Fitting a minibinder to 6-carboxy-5,6,7,8-tetrahydropterin synthase

This site on 6-carboxy-5,6,7,8-tetrahydropterin synthase from Nonomuraea posed a problem of mixed chemistry. Prolines and leucines lay among arginines, aspartates and histidines, so a binder had to cover nonpolar surface while leaving polar groups with partners or access to water.

Target sequence: MTHQIRVRHNFETAHRLPHLAGKCVNLHGHSWWAEVTVQAGRLSEDHTVVEFGAFKKALRAFIDEHLDHGAMLGADDPLAPLRAAHGSKVYLFGEPPYARDLPYPTVEAVAVLLARVAQVVLDDQERAAGATVSRVEVTETHVNAAEFVPRSGRSGEEQALSGASPASGVTP

Starting minibinder, 68 residues: GKKTLTFTYTGEFKKLKEIYDKVLELMKNLGVDPKDEKELDSREDLVNQLTKAYYAKKKVVKLKFTSN

This is the structural model for those sequences.
Amino acid sequence: MTHQIRVRHNFETAHRLPHLAGKCVNLHGHSWWAEVTVQAGRLSEDHTVVEFGAFKKALRAFIDEHLDHGAMLGADDPLAPLRAAHGSKVYLFGEPPYARDLPYPTVEAVAVLLARVAQVVLDDQERAAGATVSRVEVTETHVNAAEFVPRSGRSGEEQALSGASPASGVTP
Amino acid sequence: GKKTLTFTYTGEFKKLKEIYDKVLELMKNLGVDPKDEKELDSREDLVNQLTKAYYAKKKVVKLKFTSN
């Protein structure tokens, strides 16, 4: 038996993907949506997976502080220092704790980023035993979306550390 | 008024992030204060031109610089 809850957040932010063909060299903005699913095999004593308000509020706080009304740029992107010097909010892809081994702010990478953040938020809250982030969907337009399904049983710290070359994935 | 210069840049970057410092250097060599807020758009435009050349793997690039 699996119980699920979902929370949704919107945010307005820019990104660029200068490594892709076409018009991606220019910084451009979208109205983004993120949907985060948390699941558990059994409910807590309060008959919840996690309290909606607290979970949603903490995830929203990250988005508002770091992503909303800003720009998502690769840490090596030369626009990053330019935009930061202009006083823009810049979130750097490719850097810990949450964007390790995510060098570009693709829709897919944003889904992974938010899954890592959501798992850390979840781990800090009272929750049903075994509750975990099971899915994140990110939409950058009404037609373009990406979905990330994390491996179950990992903590938020382990999720943040598990980039393209996770040492923790190798057992001695 | 605005001034527009076209010139040829020859060079290559080992890393994408080197482009920002190169843009500041190029602006200084053209007699433009790279920190002037009026030149934000011209800085960004040079960054974009060199970023495009980087991914196209071009070593010789015709650059256009418009200053305020």
């Amino acid at each position: 038996m699996t119980h699920q809850i979902r929370v949704r957040h919107n945010f307005e932010t820019a990104h660029r993907l200068p490594h892709l063909a076409g018009k991606c060299v220019n910084l451009h903005g979208h109205s983004w949506w993120a949907e985060v699913t948390v699941q558990a095999g059994r409910l807590s004593e309060d008959h919840t997976v996690v309290e909606f308000g607290a979970f949603k509020k903490a995830l929203r706080a990250f988005i508002d502080e770091h992503l909303d009304h800003g720009a998502m740029l690769g840490a090596d992107d030369p626009l990053a220092p330019l935009r930061a010097a202009h006083g823009s909010k810049v979130y750097l892809f490719g850097e810990p704790p949450y964007a390790r081994d995510l060098p570009y702010p693709t829709v897919e990478a944003v889904a992974v980023l938010l899954a890592r953040v959501a798992q850390v938020v979840l781990d800090d809250q009272e929750r049903a035993a075994g509750a975990t982030v099971s899915r994140v969907e990110v939409t950058e337009t009404h037609v373009n979306a990406a979905e990330f399904v994390p491996r179950s049983g990992r903590s938020g710290e382990e999720q943040a550390l598990s980039g393209a070359s996770p040492a923790s994935g190798v057992t001695p | 008024g605005k001034k527009t210069l076209t010139f040829t840049y020859t060079g290559e970057f080992k890393k994408l992030k080197e482009i920002y410092d190169k843009v500041l250097e190029l602006m200084k060599n053209l007699g433009v204060d790279p920190k002037d807020e009026k030149e934000l758009d011209s800085r960004e435009d040079l960054v974009n031109q060199l970023t495009k050349a980087y991914y196209a793997k071009k070593k010789v690039v015709k650059l256009k610089f418009t200053s305020n």

All structures and binding outcomes here were computed, not measured. Each candidate was made from the template, meaning the best design so far, and its mutations were carried forward only if it became the new template.

1. Leu16Ala + Glu44Met. In the binder's first helix, Leu16 rested on target Pro78; in its second, Glu44 touched target Leu79 and formed a salt bridge with Arg83. Predicted engagement with the target faded sharply. No reliable pose emerged, possibly because the pair removed both nonpolar bulk and a charge partner.

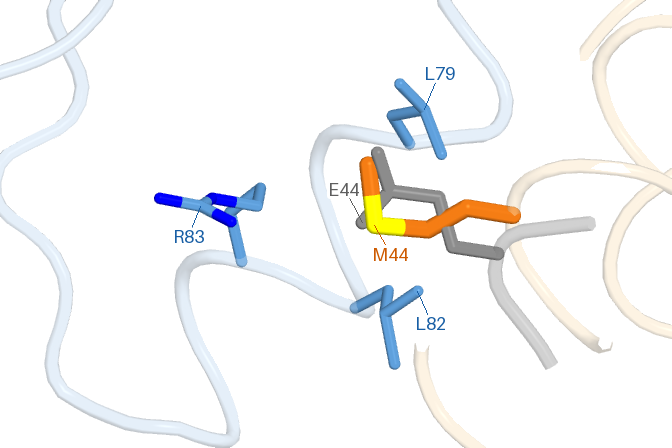
Glu44Met beside target Leu79, Leu82 and Arg83, with the old side chain gray, the new one orange and target residues blue. Only one of the repeated predictions is pictured each time, with dashes for its possible hydrogen bonds; the description keeps to bonds found in a majority of the models.

2. Ile19Arg + Lys52Arg. Ile19, in the first helix, lay against target Pro78, while Lys52, in the second, only grazed target Val25. This candidate was expected to bind far less tightly than the template. Its placement was uncertain, but a charged arginine may have been a poor cover for the proline ring.

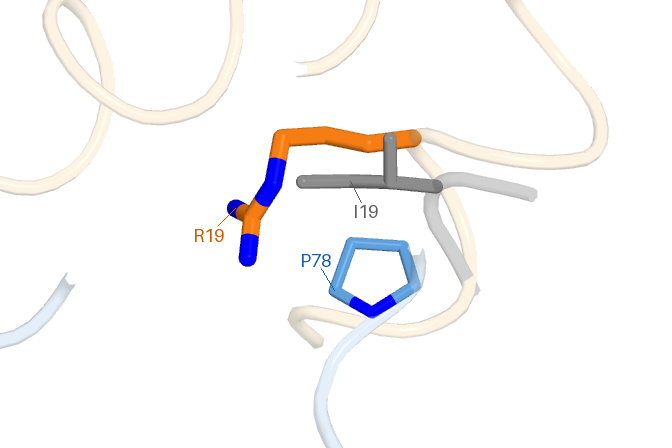
Ile19Arg beside target Pro78.

3. Lys17Arg + Leu40Ala. Lys17 leaned on target Asp76, their backbones hydrogen-bonded, and Leu40, in the second helix, touched target Leu82 and His86. With both mutations in place, computed binding fell steeply. The new contacts could not be trusted. Arginine preserved the charge, making alanine's lost bulk a plausible but unproven cause.

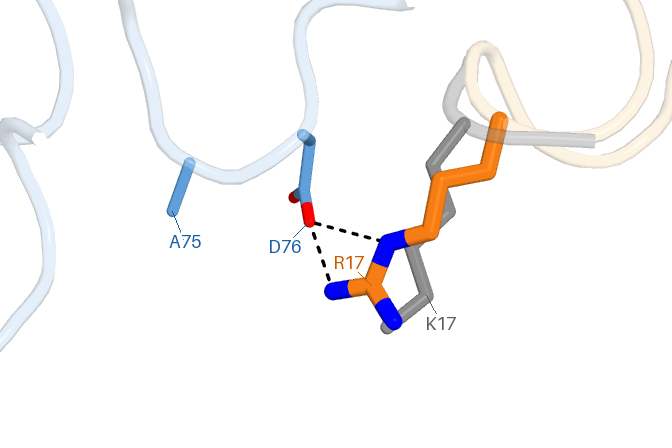
Lys17Arg beside target Ala75 and Asp76.

4. Leu16Met + Ile19Leu. Both original side chains sat against target Pro78. The candidate's modelled engagement weakened. It had no dependable pose to explain why, although both replacements were nonpolar, which suggested that shape mattered here as well as hydrophobicity.

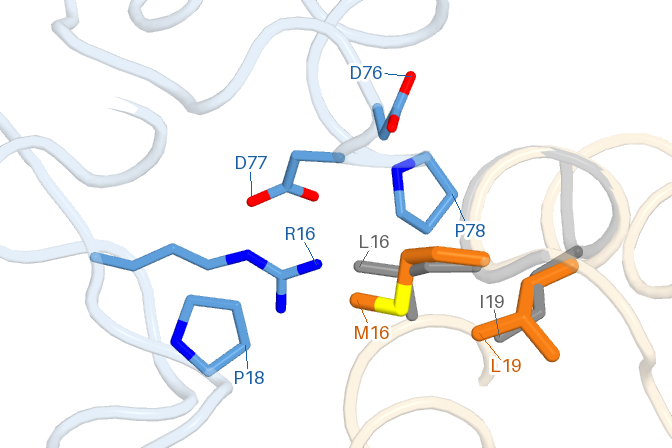
Leu16Met + Ile19Leu near target Pro18, Asp76, Asp77 and Pro78.

5. Leu16Phe + Glu37Asp. Leu16 touched target Pro78, whereas Glu37, in the second helix, had no lasting contact. The candidate was predicted to bind more tightly and became the template. Phe16 reached target Pro18, Asp77 and Pro78, and binder Thr51 gained packing against target Arg16. Asp37 still lacked a steady partner. An aromatic ring suits proline surfaces and may explain the gain, though neither mutation was tested alone.

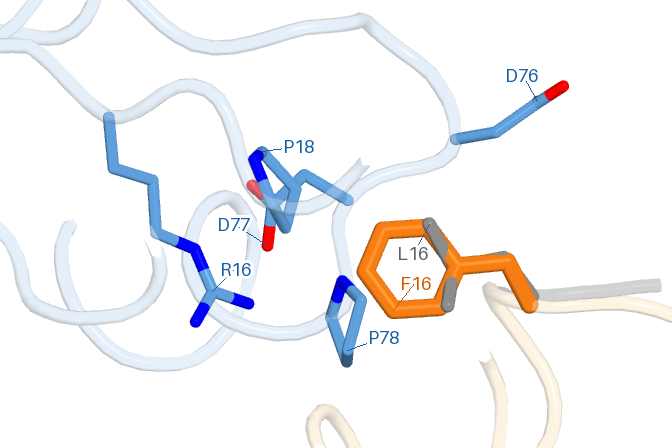
Leu16Phe near target Arg16, Pro18, Asp77 and Pro78.

6. Arg43Tyr + Asn48Tyr. Along the second helix, Arg43 lay on target Leu82, and Asn48 hydrogen-bonded to target Arg16 and Asn26. With the tyrosines in place, predicted binding dropped heavily. No convincing arrangement was found; the rigid rings may have crowded the interface or disrupted the asparagine's bonds.

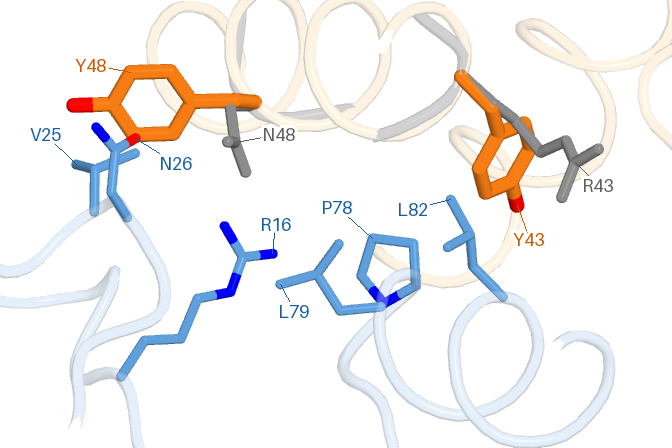
Arg43Tyr + Asn48Tyr laid onto the template's pose, near target Arg16, Asn26 and Leu82.

7. Leu40Met + Arg43Met. In the template, Leu40 touched target His86, and Arg43 touched target Leu82. Computed engagement intensified greatly, and this candidate became the template. Met40 kept the His86 contact, while Met43 spanned Leu82 and His86. Binder Asp37 and the backbone of binder Pro34 gained hydrogen bonds to that histidine, and Phe16 added contact with target Asp76. Flexible, uncharged methionines perhaps let the binder settle more closely against the target helix.

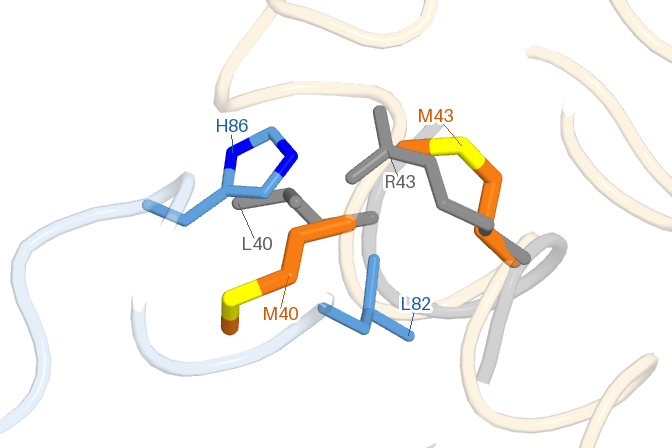
Leu40Met + Arg43Met beside target Leu82 and His86.

8. Pro34Leu + Asp36Trp. In the loop between the binder's helices, Pro34 made a backbone hydrogen bond to target His86, which Asp36 only brushed. This candidate was expected to hold the target much more weakly than the template. Its pose was unresolved. Proline restricts backbone motion, so replacing it may have loosened the loop, while tryptophan added considerable bulk.

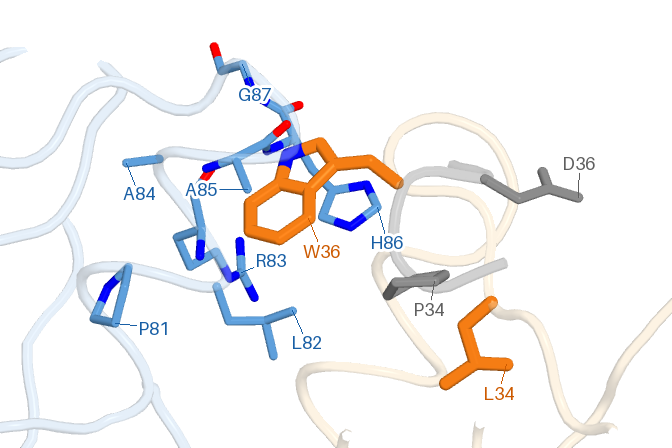
Pro34Leu + Asp36Trp overlaid on the template's pose, near target Pro81 through Gly87.

9. Asp37Glu + Thr51Asp. Asp37 hydrogen-bonded to target His86. Farther along the second helix, Thr51 hydrogen-bonded to target Arg16 and nestled against it, Pro18 and Val25. With these mutations, modelled binding plunged, and no trustworthy pose remained. Despite the nearby arginine, aspartate may have been costly to bury among nonpolar neighbors, and the longer glutamate may have missed the histidine.

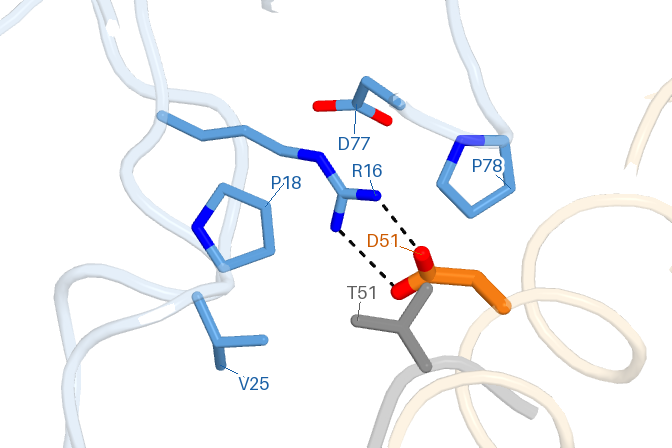
Thr51Asp near target Arg16, Pro18 and Val25.

10. Ile19Glu + Pro34Ile. Ile19 covered target Pro78, and the backbone of Pro34 bonded to target His86. Predicted engagement declined severely. The contacts were left in doubt, but a charge against the target's proline and a less constrained binder loop were both possible causes.

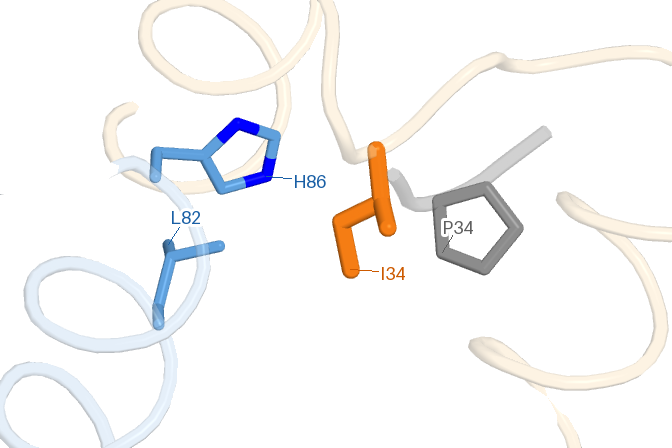
Pro34Ile placed on the template's pose, beside target Leu82 and His86.

11. Tyr20Ala + Asn48His. Tyr20, in the first helix, spread over target Pro78, Pro81 and Leu82; Asn48 hydrogen-bonded to target Arg16 and touched Val25. The candidate was predicted to bind far less tightly than the template. Ala20 retained only the prolines, and His48 instead touched target Asn26 and bonded to the Leu27 backbone. Target Leu82 gained binder Val23 and Leu24 but lost Met43. Pro34 traded its bond to target His86 for contact with Ala85, and Phe16 left target Asp76. The new contacts apparently could not repay the losses.

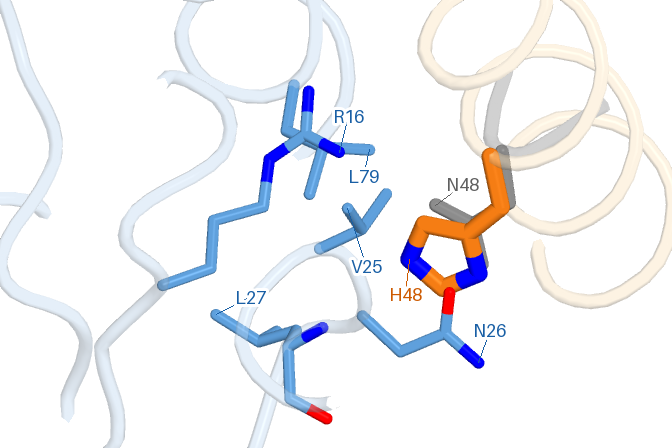
Asn48His near target Arg16, Val25, Asn26 and Leu27.

12. Asp36His + Asp37Gln. Asp36 skimmed target His86, and Asp37 hydrogen-bonded to it. With both aspartates replaced, computed binding fell a long way. The binder could not be placed with confidence. Aspartates often stabilize the start of a helix, so local structure may have suffered along with the hydrogen bond.

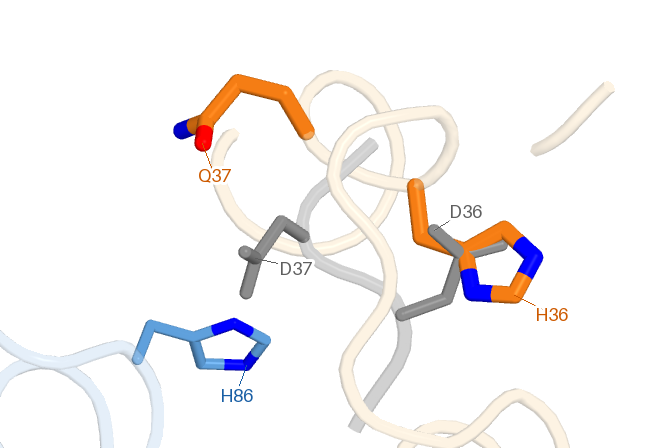
Asp36His + Asp37Gln laid onto the template's pose, beside target His86.

13. Pro34Lys + Thr51Val. Pro34 bonded through its backbone to target His86, while Thr51 bonded to target Arg16 and also touched Pro18 and Val25. Modelled engagement faded greatly. Lys34 now met target Ala85, and Val51 met target Pro78. Binder Tyr20, Val23 and Leu24 picked up target Asp76, Pro78 and Pro81, respectively. However, Lys17 lost its backbone bond to target Asp76, Tyr20 left Leu82, and Met43 left His86. Without the proline's rigidity and the threonine's hydroxyl, the binder seemed to have slipped.

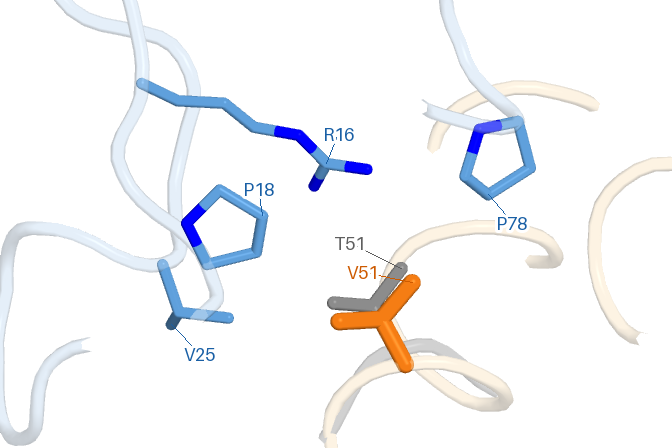
Thr51Val near target Arg16, Pro18, Val25 and Pro78.

14. Val47Tyr + Asn48Asp. In the second helix, Val47 sat on target Pro78 and Leu79, while Asn48 bonded to target Arg16 and touched Val25. This candidate was expected to bind much more loosely than the template. No clear pose emerged. Tyrosine may have been too large for valine's space, and aspartate lacked asparagine's side-chain hydrogen-bond donor.

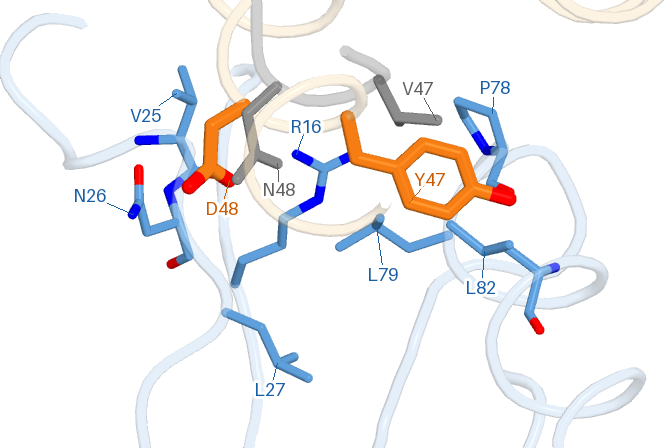
Val47Tyr + Asn48Asp overlaid on the template's pose, near target Arg16, Val25, Pro78 and Leu79.

15. Lys17Val + Val47Asp. Lys17 held target Asp76 through packing and a backbone hydrogen bond, and Val47 covered target Pro78 and Leu79. With this pair in place, predicted binding dropped sharply. The geometry was uncertain, but aspartate probably brought charge to a nonpolar patch, and valine suits a helix less well than lysine.

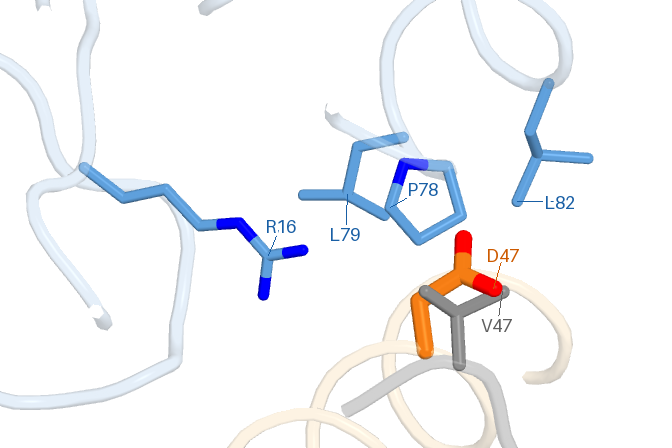
Val47Asp near target Arg16, Pro78, Leu79 and Leu82.

16. Phe16Asn + Glu44Trp. Phe16 touched target Pro18, Asp76, Asp77 and Pro78; Glu44 lay on target Leu79 and paired with Arg83. Computed engagement weakened drastically. No credible pose was available to show why, although giving up both aromatic packing and a salt bridge was a likely explanation.

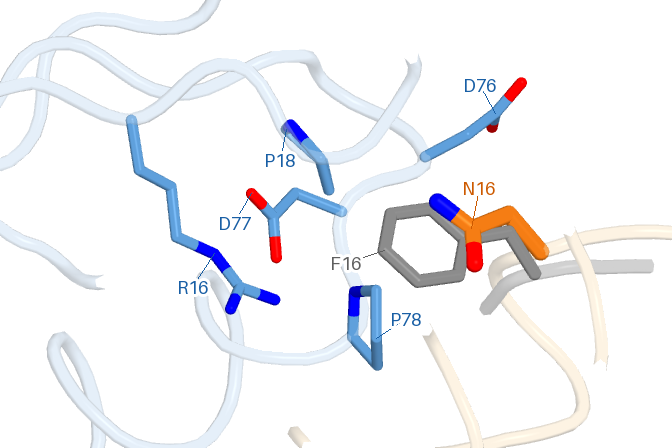
Phe16Asn near target Pro18, Asp76, Asp77 and Pro78.

The best design overall was candidate 7, carrying Leu16Phe + Glu37Asp + Leu40Met + Arg43Met. Its interface was confidently modelled, and its predicted binding was far stronger than that of the starting design.

Final sequence: GKKTLTFTYTGEFKKFKEIYDKVLELMKNLGVDPKDDKEMDSMEDLVNQLTKAYYAKKKVVKLKFTSN

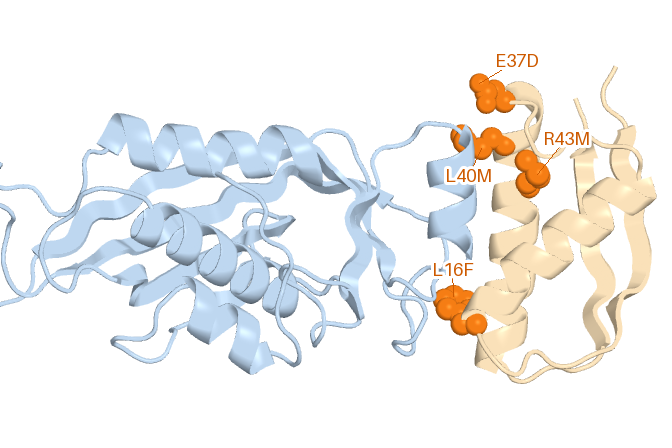
The final complex, with the target pale blue, the binder pale orange and the side chains that differ from the start as orange spheres.

For this target, the predictions favored a nonpolar center bordered by well-placed polar groups. Aromatic binder residues Phe16 and Tyr20, with aliphatic Ile19 and compact Val47, surrounded target Pro78. Flexible, nonpolar Met40 and Met43 together covered target Leu82 and His86. Binder Tyr55 rested on target Pro18 and His19 but was never varied.

At the borders, the favored binder paired acidic Glu44 with target Arg83 and offered small, neutral Asn48 and Thr51 to target Arg16. It held target Asp76 through the Lys17 backbone, and target His86 through Asp37 and the Pro34 backbone. Because mutations always came in pairs, preferences at single positions remained inferences. With that caution, the predictions favored avoiding charge at binder positions 19, 47 and 51, small side chains at 16, 20 and 40, bulky rings at 43, 44, 47 and 48, and replacements of Pro34 or Asp36 in the connecting loop.